Client: The target is the ribonuclease P protein component from Eubacteriales: MANFFSLKKNSEYRNVYRNGKSAANRYLVLYMFPNKGNGRRFGFSISKKVGKAVCRNRLRRILKEICRLNLDRFPDGQDYIFIVRQPSCDQDYHQLEKHLWHVFEKLNPQERL

The starting nanobody is: EVQLVESGGGLVQPGGSLTLSCAASGFYYSHNSAAWYRQAPGKKRELVAGITLFEDARYDDSVKGRFTISRDNAKNSVYLQMNSLRAEDTAVYYCARLIIRNHEYTPDVWGQGTLVTVSS

Structure prediction before any mutation:
């Protein structure tokens, strides 16, 4: 069973921000931190600077859907926070998917193919 | 449905050249890393070349300087230019989509393969 979990508490967000590794591109910042086997937990931070509420809600829905549909590509036992940057409001699903995988691979560079 | 289709294989003399193509459908290669593998008769499938989302190309030592991997996002395709072919390059060549799983690049979608035969 594919289990998508959300980060709920401010302390959970602060823990990932303080201790996690991160990478950024023009559209997204991604933080990752081990959660000692509590599955895959996702948080999405979209400030009012990014756009109006309709835009922010759409971005959150799209990013959640990408993550939920691709859970097997995210290492288990990790907390993930996506911070959405201002240029994202005019991006569609496929563009956001590109940016998500770009920042994910940037944060998880592999020496060997 | 996700699919990869290789083409461009054939018979070529030693020292010759071939270009392999891999067309993707059901996903965007611009969103994924890609690789070419090959399998000679009686041998394990082995990595030949890979290209990351950042356009970083990486090659097996046996093909460095002779093979070039490239990507054309407009055609949703990945290519392998093979020059200075040798008899030991004879194999079925497969393209693959690469994802990161368990802290390594892992092929998760394969094409059907295209045969390259290098013979006099």
């Amino acid at each position: 069973m594919a289990n998508f979990f959300s980060l709920k508490k401010n302390s959970e967000y602060r823990n990932v921000y303080r201790n996690g590794k991160s990478a950024a591109n023009r559209y997204l910042v991604l933080y990752m931190f081990p959660n000692k086997g509590n599955g895959r937990r996702f948080g999405f931070s979209i400030s009012k600077k990014v756009g109006k509420a309709v835009c922010r809600n759409r971005l959150r829905r799209i990013l959640k859907e990408i993550c939920r549909l691709n859970l097997d590509r995210f290492p288990d036992g990790q907390d993930y926070i996506f911070i959405v940057r201002q240029p994202s409001c005019d991006q569609d699903y496929h563009q956001l998917e590109k940016h998500l995988w770009h920042v994910f691979e940037k944060l998880n560079p592999q020496e060997r193919l | 449905e996700v699919q990869l289709v290789e083409s461009g294989g054939g018979l070529v003399q030693p020292g010759g050249s071939l270009t392999l193509s891999c067309a993707a459908s059901g996903f965007y290669y611009s969103h994924n890393s890609a690789a070419w593998y090959r399998q000679a008769p009686g041998k394990k499938r082995e990595l030949v070349a890979g290209i990351t989302l950042f356009e970083d190309a990486r090659y097996d030592d046996s093909v460095k300087g002779r093979f070039t991997i490239s990507r054309d996002n407009a055609k949703n395709s990945v290519y392998l230019q093979m020059n200075s072919l040798r008899a030991e390059d004879t194999a079925v060549y497969y393209c693959a989509r690469l994802i990161i799983r368990n802290h390594e690049y892992t092929p998760d979608v394969w094409g059907q393969g295209t045969l390259v035969t290098v013979s006099s």

Consultant: Every structure and binding outcome here is computed rather than measured.

Client: Numbering each chain sequentially, the first step is Y105->V in the binder's CDR3. What happens?

Consultant: The starting design has no reliable pose, so Y105 has no assignable contacts. The replacement is predicted to weaken binding. The variant cannot be placed either, leaving the loss unexplained. The start remains the template, the best design so far.

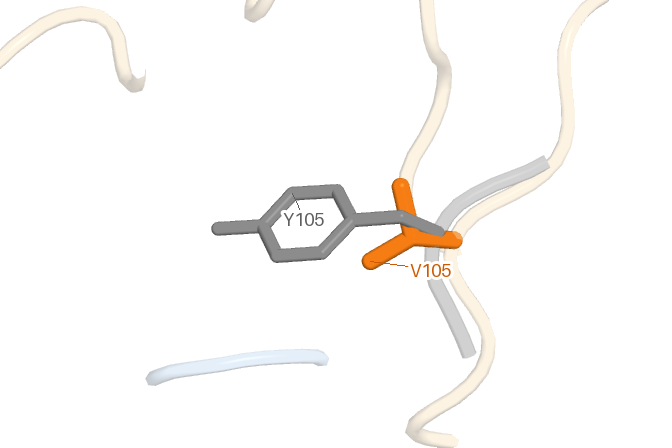
Y105->V, with the old side chain gray and the new one orange; target residues, otherwise blue, are too distant to appear. Dashes in these pictures mark polar contacts in a single prediction; only those that persist from model to model count as bonds in the text.

Client: What about I99->L, also in CDR3?

Consultant: The partners of I99 are likewise unknown. Leucine is predicted to weaken binding, so isoleucine stays. With neither pose trustworthy, contacts offer no reason.

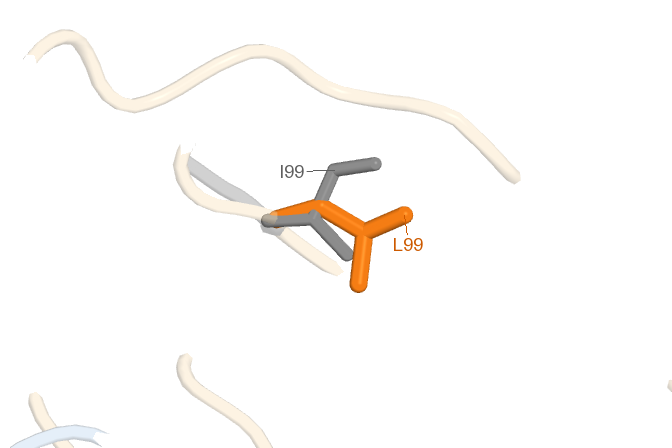
I99->L, with no target residue near enough to draw.

Client: And H103->N in the same loop?

Consultant: H103 has no dependable contacts to compare. This step is predicted to strengthen binding and becomes the template. A pose now emerges, with N103 just grazing the target's Q110, too little contact to explain the gain.

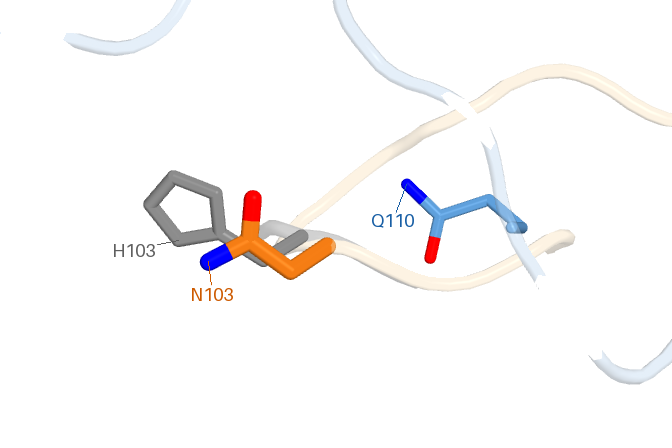
H103->N beside target Q110.

Client: How do R101->E and E104->D fare together in CDR3?

Consultant: In the template, R101 forms a salt bridge with target D72, and the backbone of E104 hydrogen-bonds to target Q110. The pair is predicted to weaken binding greatly and is dropped. No reliable pose remains. Glutamate at 101 may repel D72, though the shorter acid at 104 could contribute.

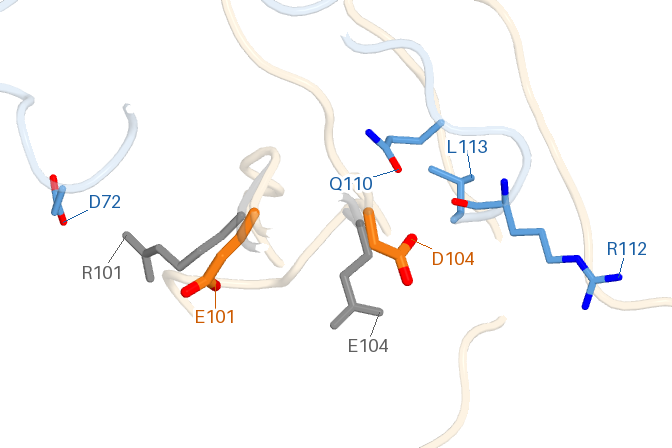
R101->E and E104->D overlaid on the earlier pose, with target D72, Q110, R112 and L113.

Client: What of Y28->Q in CDR1 with R58->I in CDR2?

Consultant: Y28 rests against target H94. R58 hydrogen-bonds to the backbone of target Q110 and E111 and lies against L113. Predicted binding is far weaker, the placement becomes uncertain, and the template stands. Isoleucine's side chain cannot donate those hydrogen bonds, a plausible cause, but the two effects cannot be separated.

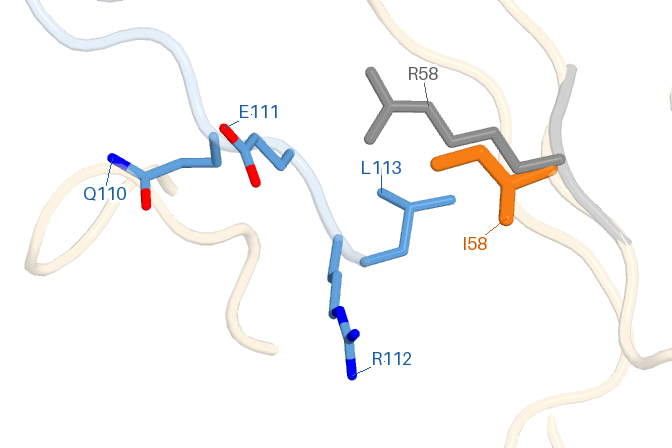
R58->I overlaid on the earlier pose, near target Q110, E111, R112 and L113.

Client: Suppose CDR3 takes I100->Q?

Consultant: I100 nestles against target E105, N108 and Q110. Glutamine is predicted to weaken binding sharply and is not kept. The variant has no convincing pose. Although those neighbours are polar, their carbon segments probably suit a branched, nonpolar side chain better than a flexible amide.

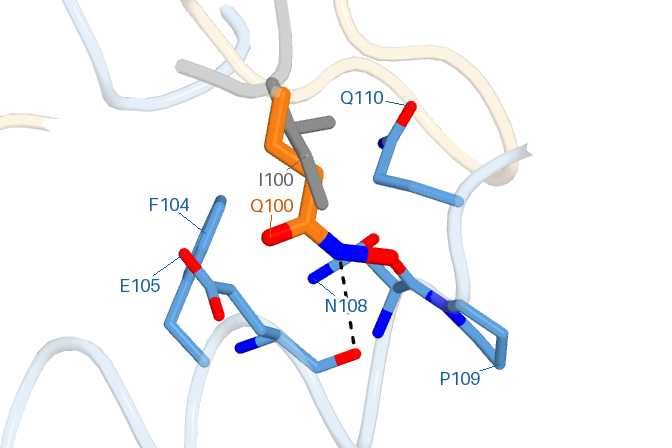
I100->Q among target F104, E105, N108, P109 and Q110.

Client: What does Y105->R do in CDR3?

Consultant: The binder's Y105 hydrogen-bonds to the target's E105 and contacts its Q110 and L113. A large weakening of binding is predicted, with no settled pose, so tyrosine stays. Arginine might seem a natural partner for glutamate, but the site probably needs the ring's shape too, which valine also lacks.

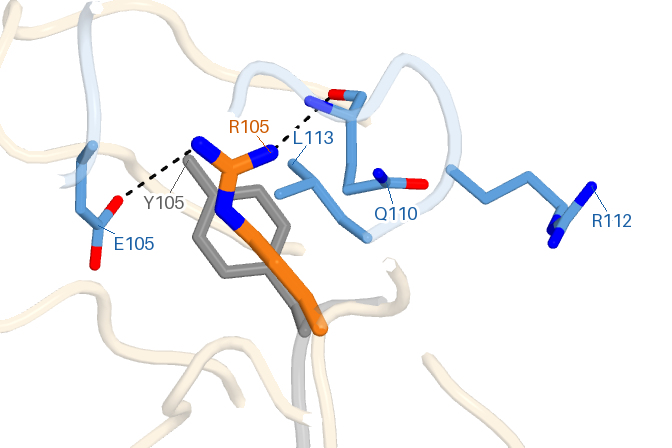
Y105->R with target E105, Q110, R112 and L113.

Client: And H31->Y in CDR1?

Consultant: H31 sits against H94, E97 and K98 on a target helix. The replacement is predicted to weaken binding severely and is discarded. Its contacts cannot be assigned, but the larger ring may not fit where histidine does.

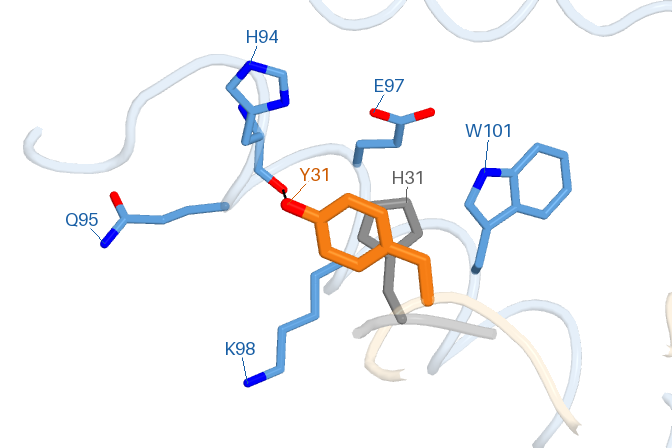
H31->Y beside target H94, Q95, E97, K98 and W101.

Client: How about its neighbour, N32->Y?

Consultant: N32 hydrogen-bonds to target R73. This step is predicted to strengthen binding greatly, giving a new template that also retains N103. Y32 lies against R73, and the backbone of binder H31 gains a hydrogen bond to that arginine. Binder R97 no longer sits near R73's like charge, although binder R101 loses its salt bridge to target D72. An aromatic face suits arginine, and that packing, with less repulsion, probably outweighs the loss.

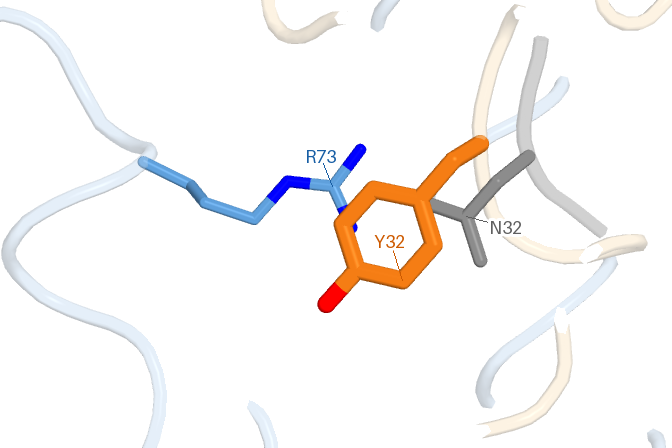
N32->Y beside target R73.

Client: What follows from N103->D with Y105->F in CDR3?

Consultant: N103 only brushes target Q110, while Y105 still hydrogen-bonds to target E105 and touches Q110 and L113. Together the replacements are predicted to weaken binding heavily, and neither is kept. The pose is unresolved. Losing tyrosine's hydroxyl could be responsible, as could the added negative charge.

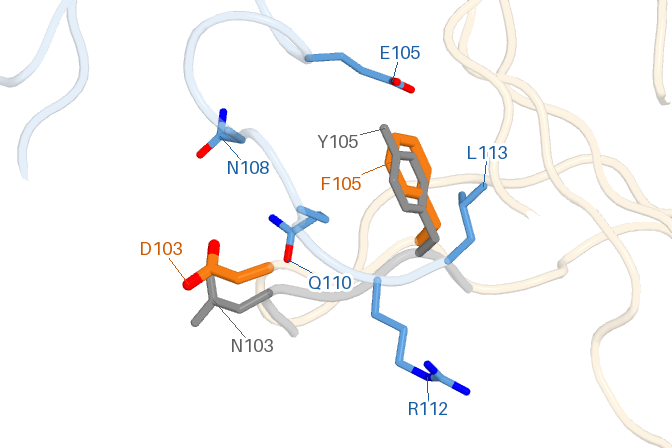
N103->D and Y105->F overlaid on the earlier pose, with target E105, N108, Q110, R112 and L113.

Client: And F54->R with R58->E in CDR2?

Consultant: F54 leans on target H102, E105 and K106, while R58 holds the target backbone at Q110 and E111 and touches L113. Binding is predicted to be much weaker, with no credible pose, so the template is unchanged. Arginine at 54 may repel K106, and glutamate at 58 cannot donate hydrogen bonds. Either could matter.

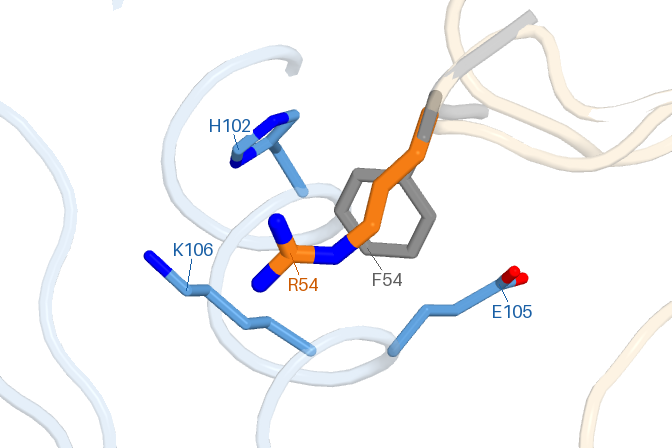
F54->R overlaid on the earlier pose, near target H102, E105 and K106.

Client: What does Y28->D do in CDR1?

Consultant: Y28 touches only target H94. Aspartate is predicted to weaken binding drastically and is set aside. The binder can no longer be placed reliably, suggesting that a broad ring against H94 supplies packing that a short acid cannot.

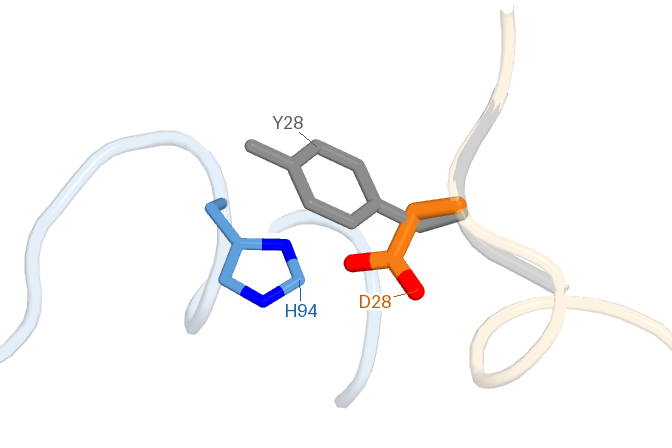
Y28->D overlaid on the earlier pose, beside target H94.

Client: How about Y29->L in CDR1 with F54->E in CDR2?

Consultant: Y29 has no consistent target partner, and F54 contacts target H102, E105 and K106. The pair is predicted to strengthen binding, and both join the template. L29 also lacks a steady partner, while E54 keeps touching H102 and K106. Elsewhere, binder H31 gains packing against target W101, and binder Y105 against target E105. An acid may suit the positive K106, but no salt bridge appears, and neither replacement can take the credit alone.

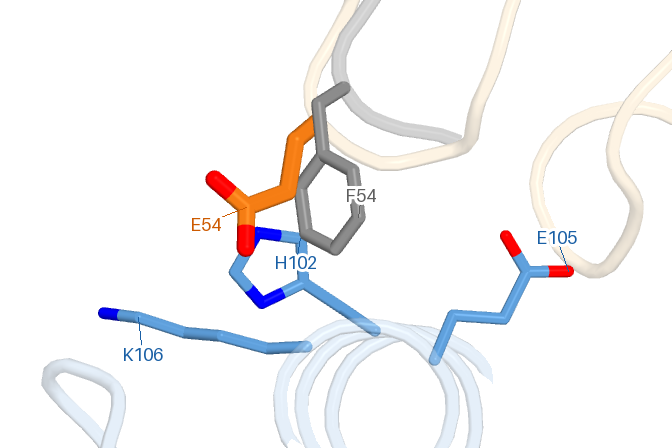
F54->E with target H102, E105 and K106.

Client: What happens with Y28->G in CDR1?

Consultant: Y28 still rests on target H94. Glycine is predicted to weaken binding greatly, leaving no dependable pose, so tyrosine remains. As with glutamine and aspartate, the missing ring is a likely cause, and glycine may also loosen the loop.

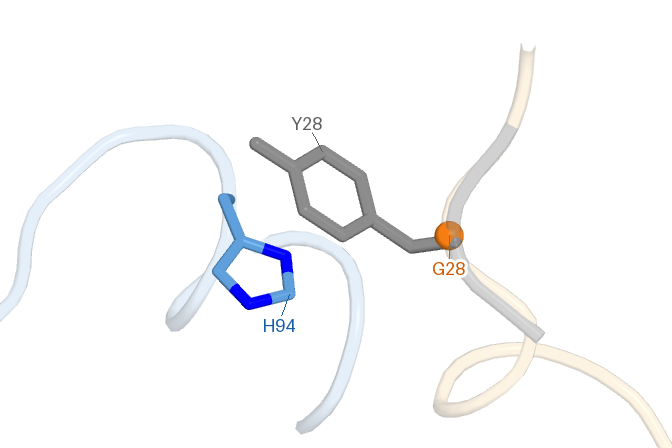
Y28->G overlaid on the earlier pose, beside target H94.

Client: And H31->D in CDR1 with I99->E in CDR3?

Consultant: H31 hydrogen-bonds to the side chain and backbone of target H94, and through its own backbone to target R73. It also presses against H94, E97, K98 and W101. I99 lies against R73. Predicted binding weakens steeply, and the template holds. Without a reliable pose, the cause is conjecture: aspartate may lose histidine's fit and repel E97, while glutamate may disturb the packing at R73.

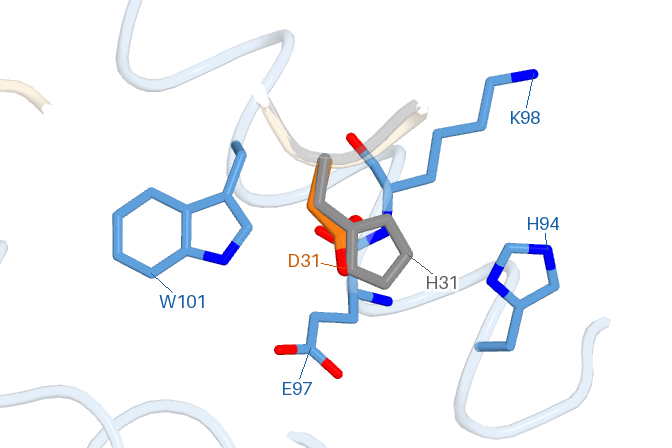
H31->D overlaid on the earlier pose, among target H94, E97, K98 and W101.

Client: What about Y28->D with H31->F in CDR1?

Consultant: Both old residues touch target H94, and H31 also reaches R73, E97, K98 and W101. This step is predicted to weaken binding greatly and is not carried forward. D28 merely grazes target K98, and F31 meets K98, H99 and H102 without histidine's hydrogen bonds. Binder S30, Y32 and L53 lose their packing against target K98, R73 and W101, respectively. Binder I100 picks up target F104, but binder R101 now presses against the like-charged R73. The interface seems to shift unfavorably, though Y28->D is already damaging alone, so phenylalanine's share is unclear.

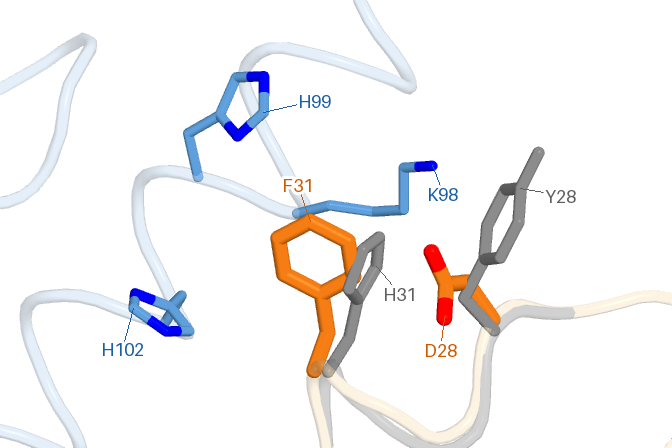
Y28->D and H31->F, with the old binder overlaid on the new pose, near target K98, H99 and H102.

Client: Which design ranks highest overall?

Consultant: The template carrying H103->N, N32->Y, Y29->L and F54->E. It has a confidently modelled interface and is predicted to bind far more strongly than the start.

Its sequence is: EVQLVESGGGLVQPGGSLTLSCAASGFYLSHYSAAWYRQAPGKKRELVAGITLEEDARYDDSVKGRFTISRDNAKNSVYLQMNSLRAEDTAVYYCARLIIRNNEYTPDVWGQGTLVTVSS

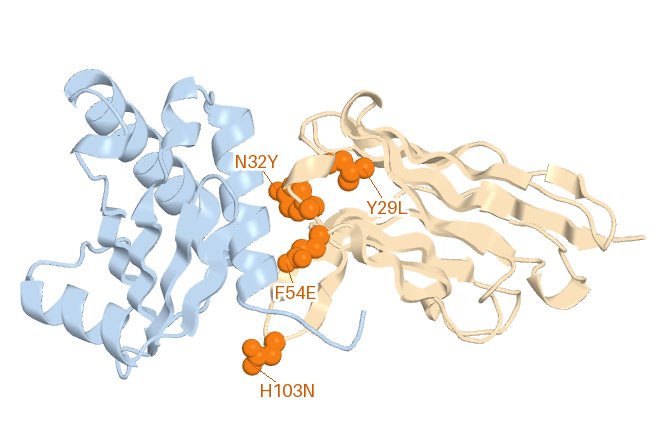
The final complex, with the target pale blue, the binder pale orange and side chains that differ from the start as orange spheres.

Client: What does this target want from a binder?

Consultant: Along the target helix bearing H94 through K106, the predictions favor a ring at binder position 28 against H94, and histidine at 31 for compact packing with hydrogen bonds. Binder S30 touches K98, S33 hydrogen-bonds to E105, and the nonpolar L53 covers W101, H102 and E105, though no step varies these three. Glutamate is accommodated at 54, near target K106.

At the target's R73, they favor tyrosine at binder position 32 and isoleucine at 99. In the best design, binder R101 again forms its salt bridge with target D72, and binder E104 forms one with target R112.

Toward the target's tail, they favor a nonpolar side chain at 100, tyrosine at 105 to combine packing with a hydrogen bond, and arginine at 58 to engage the backbone of Q110 and E111. The binder's framework L47 adds contact with target L113.

The predictions argue against removing the ring at 28, enlarging 31, making 100 polar or replacing tyrosine at 105. Reversing the charge at 58 or 101 also looks unfavorable, though that evidence comes only from paired replacements.